# Mutating a nanobody against retinol binding protein 7

The target was retinol binding protein 7: MPADLSGTWNLVSSDNFEGYMLALGIDFATRKIAKLLKPQKVIEQNGDSFTIHTNSSLRNYLVKFKVGEEFDEDNKGLDNRKCKSLVTWDNDRLTCVQKGEKKNRGWTHWIEGDELHLEMFCEGQVCKQTFQRA

The starting nanobody, numbered sequentially rather than by an antibody scheme: EVQLVESGGGLVQPGGSLRLSCTTSTSSRRPDIMGWYRQAPGKQRELVASITAAGIAVYADSMKGRFTISRDNARNTVFLEMNNLTTEDTAVYYCNAKFLPSLYFGEDYWGQGTQVTVSS

In silico complex, binder last:
Amino acid sequence: MPADLSGTWNLVSSDNFEGYMLALGIDFATRKIAKLLKPQKVIEQNGDSFTIHTNSSLRNYLVKFKVGEEFDEDNKGLDNRKCKSLVTWDNDRLTCVQKGEKKNRGWTHWIEGDELHLEMFCEGQVCKQTFQRA
Amino acid sequence: EVQLVESGGGLVQPGGSLRLSCTTSTSSRRPDIMGWYRQAPGKQRELVASITAAGIAVYADSMKGRFTISRDNARNTVFLEMNNLTTEDTAVYYCNAKFLPSLYFGEDYWGQGTQVTVSS
């Protein structure tokens, strides 16, 4: 039975977000602002179908996908790069591979106790974020 | 079309103050981030300050305490209050507006620049 990631999640900690943003080519001013944001994730999970909202005072962003089905992702919420993205379950971890210009790009979400954990990776940089249920 | 019009530059003595302003002549959409950059002769353009529509302001480390950025969202105008100026602040100051269709990426627009000269 797959893990249930649904809920409203508030950011508690973020490690190496700067390195991840640098790998994506995010400009200096935007990186300084982004490090001050405390986004809220709202995850809606219905079977294999997901909607993940990332909401902040700067902009709101969402992604929709179905596990196991490759989709076109334009990353409007990040670096505006087009990717062929595929989300799969790796045990209790929801794992995305984002194939495109940037190598080794993707993310993994999972739950440990009361926390939602996120790793985002791109070209040797790994950002680790931890969220608490709202 | 998006156009940025800077004003407020000029010649000032060391220790003096200037207030730069920049108005975005745009459609109905408000810029998500507005900011000021500067370029001194022979140097690369550098961030001075940026501010979000929600009022989150960031500054380059060397500008802290002397410069203040603010914005008037109703008029799509950003301001830079520059105090205790030194000759090292002499540069062309450029207004920047950034429209973000999503969280971290968007379209940048630049003004033509306004000269600030600090000289006795």

All structures and binding changes here were computed predictions, not laboratory measurements.

Step 1. L100F enlarged a leucine in the nanobody's CDR3 that lay against the target's L58 and R59 and made a backbone hydrogen bond to R59. The mutation was predicted to be harmless but no help, and the starting design remained the template. The phenylalanine kept only the packing against R59, so its extra bulk apparently added nothing.

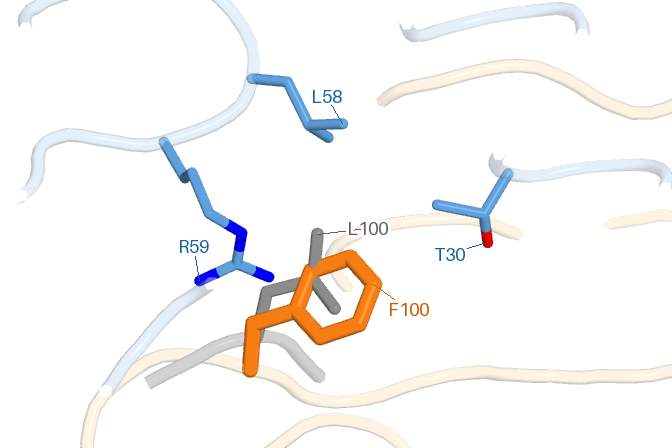
L100F beside target T30, L58 and R59, with the old side chain in gray, the new one in orange and target residues in blue. Here and below, any dashes link polar atoms that lie close in one sampled model; only those that persist from model to model count as bonds in the text.

Step 2. P101W replaced a CDR3 proline that only grazed the target's R59. It was predicted to improve binding and became the template. The tryptophan rested on target N80, while the nanobody's F105 picked up contacts with target G25 and I26. Both the broad ring and the removal of proline's backbone constraint may have helped the loop settle.

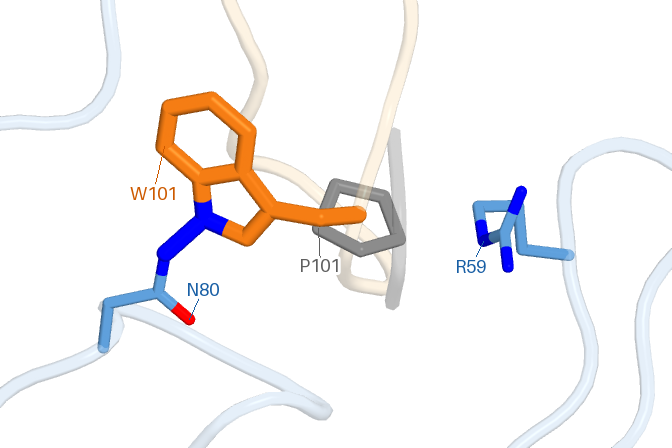
P101W with target R59 and N80.

Step 3. K98E reversed the charge of a CDR3 lysine that formed a salt bridge with the target's D27. This was computed to be strongly unfavorable and was discarded. The variant had no reliable docked arrangement, so its contacts could not be read. Most likely, an attraction to D27 had become a repulsion between two acids.

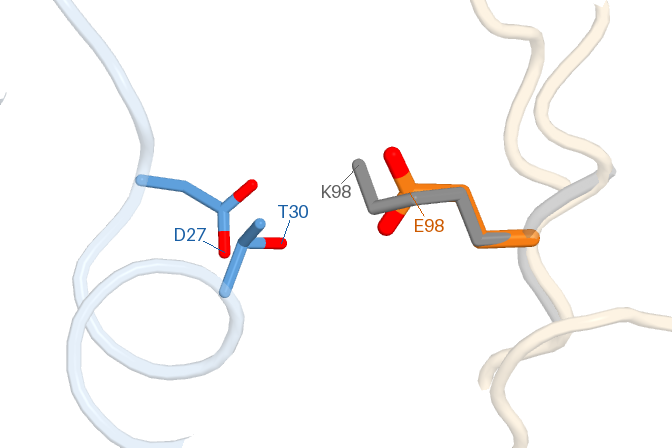
K98E overlaid on the earlier design's pose, with target D27 and T30.

Step 4. Y104H changed a CDR3 tyrosine nestled among the target's F17, I26, T30, A34 and L78. The variant ranked about level with the template, which stayed in place. Histidine found no consistent partner, and the contact between nanobody W101 and target N80 also disappeared. The contacts do not explain why this cost so little, though the tyrosine's modelled position may have been less important than it looked.

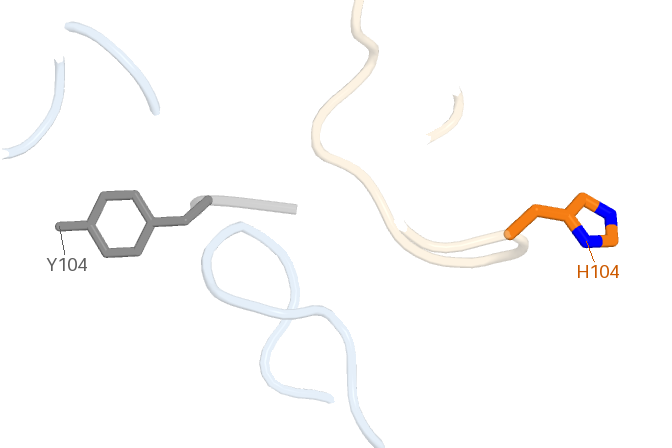
Y104H, with the old nanobody overlaid on the new pose and no target residue near enough to draw.

Step 5. S50R put a long, charged side chain in CDR2, where serine had lightly brushed A29 and I33 on the target's helix. The mutation was expected to reduce affinity and was dropped. Arginine packed against A29, and nanobody L103 took over from S102 in touching target G77. It may have been too bulky for this spot, nudging CDR3 without gaining a salt bridge.

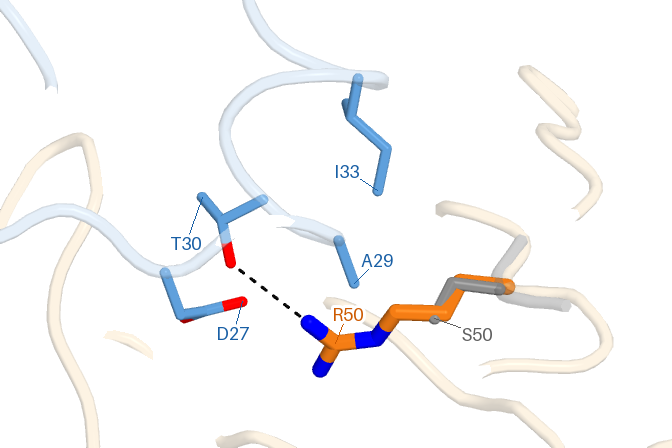
S50R with target D27, A29, T30 and I33.

Step 6. T52I and Y104R were made together. In CDR2, T52 had touched the target's I33 and L58, while Y104 still sat among target F17, I26, T30, A34 and L78. The pair ranked better, and both entered the template. Isoleucine kept the threonine's partners and added target S57, plausibly a better match for this greasy patch. Arginine lay against target R81 despite their like charges. Nanobody I33 and V58 also gained helix contacts, with T30 and L36 respectively. Neither mutation was tried alone, so the credit cannot be assigned.

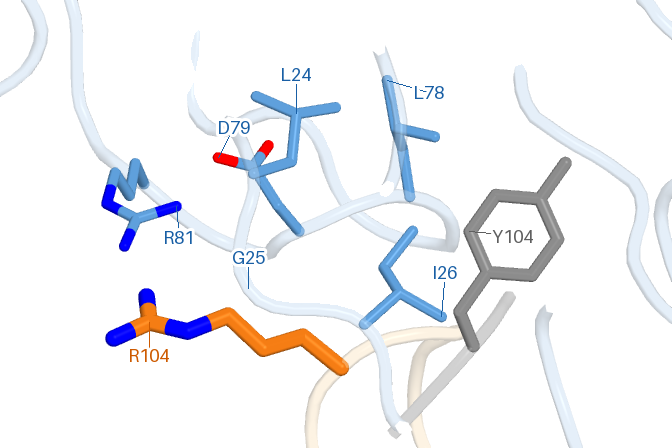
Y104R, with the old nanobody overlaid on the new pose, near target L24, G25, I26, L78, D79 and R81.

Step 7. F105D swapped a CDR3 phenylalanine that leaned on the target's N80 for a small acid. The change was computed to be favorable and was carried forward. Aspartate sat against target D27, nanobody K98 added packing to D27, and nanobody I33 and L100 regained contacts with target L58 and R59, respectively. Bringing two acids together is no obvious benefit, so the gain may have come from how the whole loop was seated, with K98 perhaps offsetting the charge.

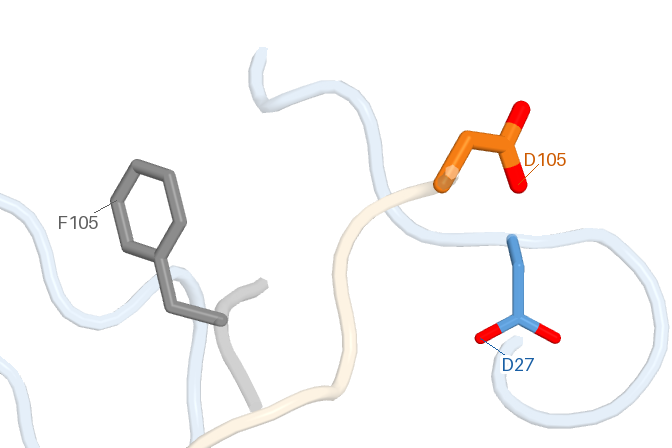
F105D, with the old nanobody overlaid on the new pose, beside target D27.

Step 8. L100T shortened the CDR3 leucine, which by now packed against the target's L58, R59 and G77 and made a backbone hydrogen bond to N80. The mutation was predicted to impair binding and was not kept. Threonine only skimmed R59 and N80, and nanobody L103 lost both its backbone hydrogen bond with target D27 and its contact with T30. A short side chain probably could not span the target's loops and steady the rest of CDR3.

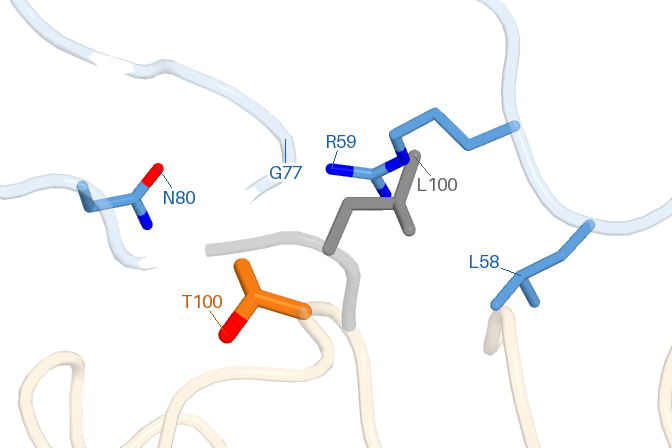
L100T with target L58, R59, G77 and N80.

Step 9. D105L placed a hydrophobic residue where the CDR3 aspartate met the target's D27. It ranked worse, so aspartate stayed. Leucine made only glancing contact with target D79 and N80, and the backbone bond between nanobody L103 and target D27 was lost. Like the earlier phenylalanine, it ended up near N80, suggesting that greasy side chains here encouraged a less useful loop shape.

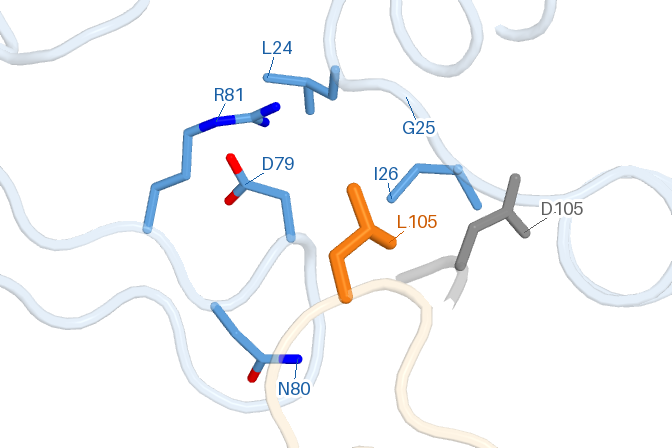
D105L, with the old nanobody overlaid on the new pose, near target L24, G25, I26, D79, N80 and R81.

Step 10. D32S in CDR1 was combined with Y59D in CDR2. The original residues had been at the fringe of the interface, just reaching the target's L58 and K32, respectively. Together the mutations were predicted to be harmful, and neither was retained. Both replacements made the same faint contacts, yet nanobody L103 lost its hold on target D27 and T30. The local contacts do not explain that shift or show which mutation caused it.

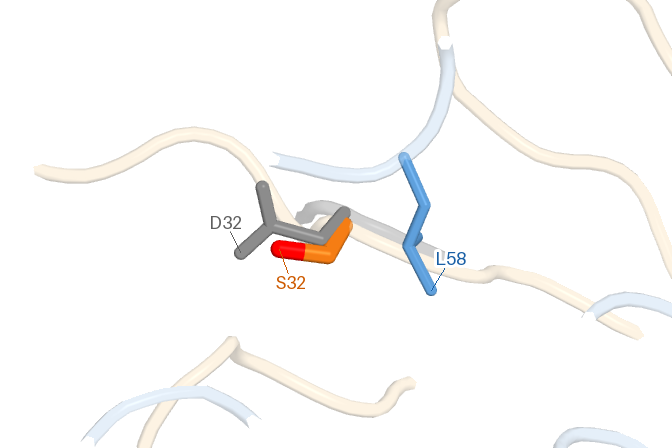
D32S with target L58.

Step 11. I52L and D105N paired two conservative changes, one at the CDR2 isoleucine touching the target's I33, S57 and L58, the other at the CDR3 aspartate beside target D27. The variant ranked far worse and was set aside. Leucine kept only target I33, asparagine hovered near D79 and N80, and nanobody I33 lost target T30 and L58. New contacts from nanobody S102 and L103 apparently did not compensate. This step alone could not separate the effect of shape at 52 from that of charge at 105.

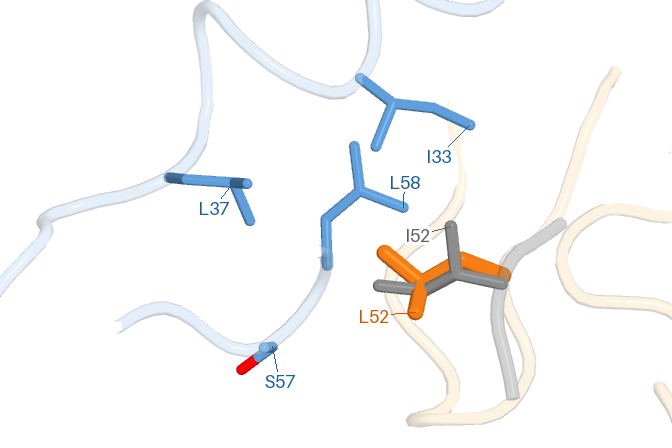
I52L with target I33, L37, S57 and L58.

Step 12. L100F was tried on the current template, where the leucine touched the target's L58, R59 and G77 and bonded through its backbone to N80. Here it was expected to reduce affinity, and leucine was retained. Phenylalanine kept L58 and R59 but lost G77, and its backbone bond switched to R59. Nanobody D32 regained a salt bridge with target R59, while L103 lost its backbone bond to target D27. The ring tolerated in step 1 seemed to fit less well once CDR3 had rearranged.

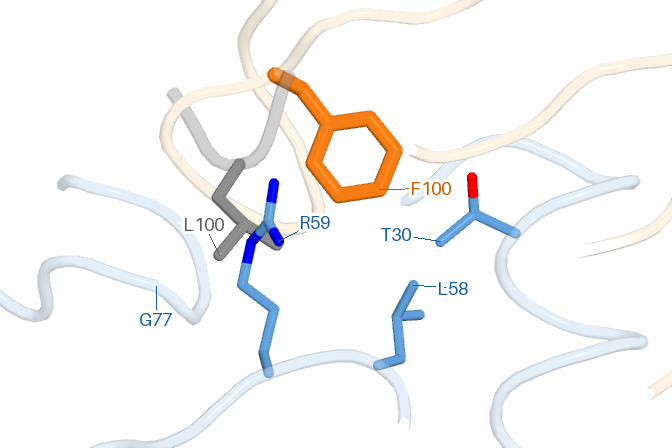
L100F with target T30, L58, R59 and G77.

Step 13. L100S put a small polar residue in place of the same leucine, between the target's L58, R59 and G77. It was computed to be highly unfavorable and was rejected. Serine hydrogen-bonded to target N80 but supplied none of the leucine's packing, and nanobody L103 again came away from target D27 and T30. Serine's larger penalty than threonine's suggested that this position needed hydrophobic volume more than a hydroxyl group.

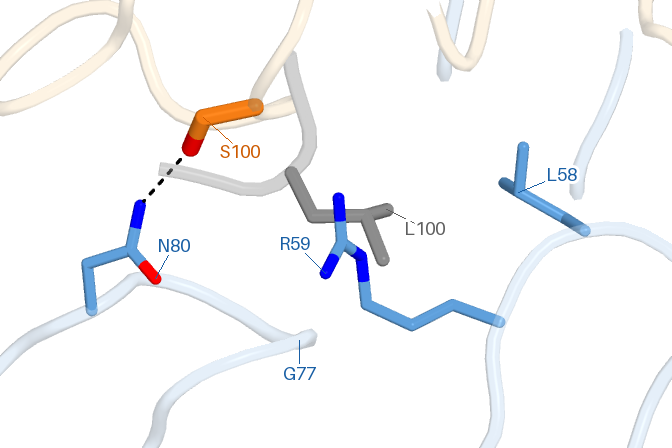
L100S with target L58, R59, G77 and N80.

Step 14. I52L was made by itself, moving the branch point of the CDR2 side chain that met the target's I33, S57 and L58. This was predicted to impair binding severely, and the template was unchanged. Leucine touched the same residues, but nanobody L100 lost target L58 and G77, and L103 lost its backbone bond with D27. Isoleucine's exact shape may have set how the nanobody sat on the target. This mutation could also account for the result of step 11, leaving the effect of D105N unresolved.

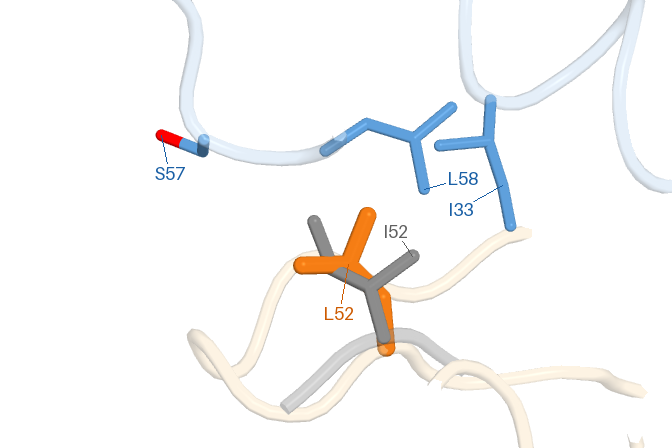
I52L with target I33, S57 and L58.

Step 15. L103F enlarged the CDR3 leucine that packed against the target's T30 and G77 and shared a backbone hydrogen bond with D27. Expected to enhance affinity, it became the new template. Phenylalanine preserved those interactions and also reached target L58. Nanobody L100 gave up L58 and traded its bond to N80 for one with the backbone of G77. The ring probably filled the space between the target's helix and loops more completely.

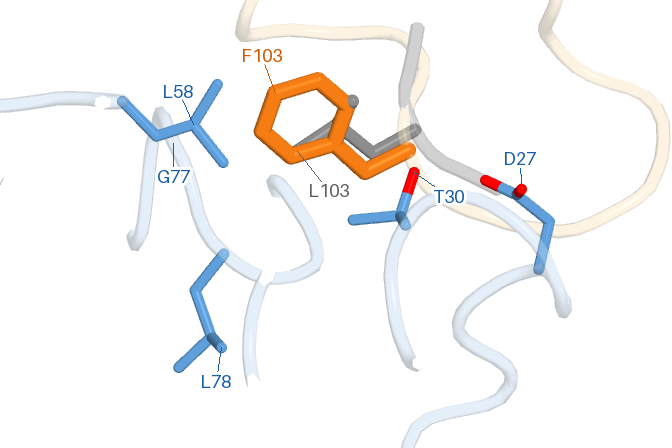
L103F with target D27, T30, L58, G77 and L78.

Step 16. V58Y introduced a large aromatic residue in CDR2, where valine rested on K32, I33 and L36 of the target's helix. The design ranked much worse, and valine was kept. Tyrosine touched only K32, and the nanobody's own I33 lost contact with target I33 and L58. The ring was probably too big to let the nanobody lie close against the helix.

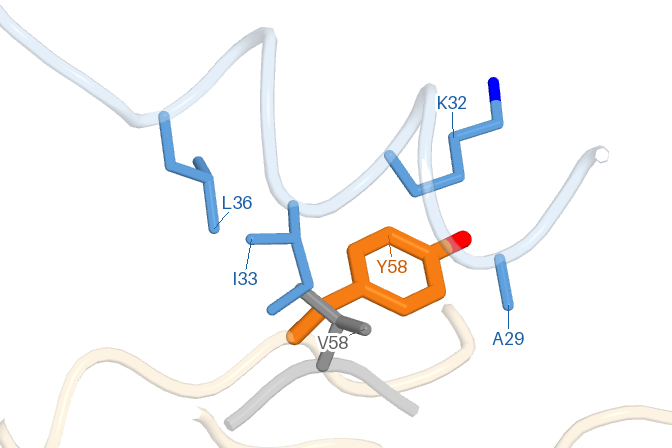
V58Y with target A29, K32, I33 and L36.

Step 17. F103N substituted a polar amide for the CDR3 ring that contacted the target's T30, L58 and G77 and bonded through its backbone to D27. The mutation was predicted to be harmful and was not adopted. Asparagine made no lasting contact, and neighboring R104 lost its interactions with target G25 and D79. Although a backbone bond needs no particular side chain, hydrophobic packing here seemed necessary to hold it in position.

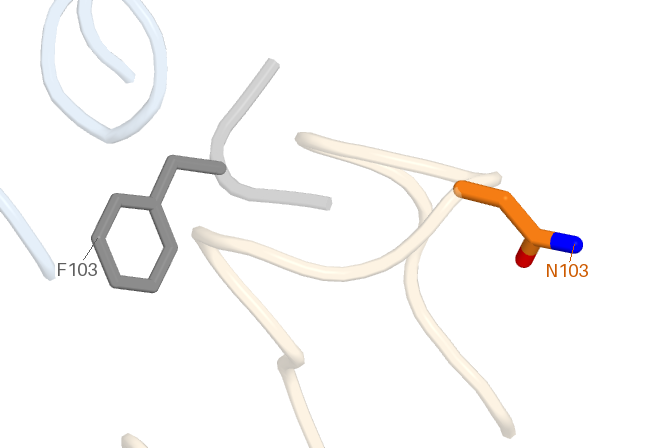
F103N, with the old nanobody overlaid on the new pose and no target residue within drawing range.

The best design was the template from step 15, carrying T52I, P101W, L103F, Y104R and F105D. It ranked far better than the starting nanobody, and its interface was predicted with confidence.

Its sequence was: EVQLVESGGGLVQPGGSLRLSCTTSTSSRRPDIMGWYRQAPGKQRELVASIIAAGIAVYADSMKGRFTISRDNARNTVFLEMNNLTTEDTAVYYCNAKFLWSFRDGEDYWGQGTQVTVSS

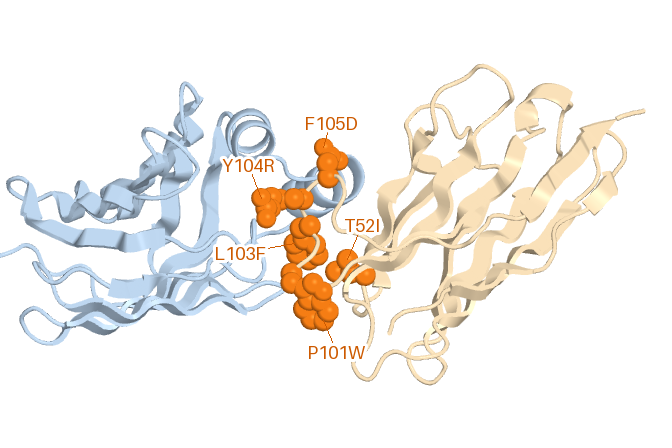
The final complex, with the target in pale blue, the nanobody in pale orange and side chains that differ from the start as orange spheres.

The predictions favored a binder that lay snugly along the target's helix from F28 to L36 and reached the neighboring loops with CDR3. Nanobody I33, I52 and V58, together with framework L47, supplied the hydrophobic face, although I33 and L47 were never varied. Shape mattered on this face: isoleucine was much preferred to leucine at 52, and the small residues at 50 and 58 outperformed arginine and tyrosine, respectively.

In CDR3, the predictions favored a positive K98 opposite target D27, a medium-sized hydrophobic L100 against target R59 and G77, and an aromatic F103 between target T30, L58 and G77. Tryptophan was preferred to proline at 101, and aspartate to phenylalanine or leucine at 105, where the final backbone bonded to target G25. R104 bonded to the backbone of target D79, but its individual value remained uncertain.

The main things to avoid were an acid at 98, small polar residues at 100 or 103, a ring at 100 in the rearranged loop, and extra bulk against the helix. Many lower-ranking variants also lost the backbone hydrogen bond between nanobody position 103 and target D27, even when the mutation lay elsewhere, so the predictions favored changes that left that bond intact.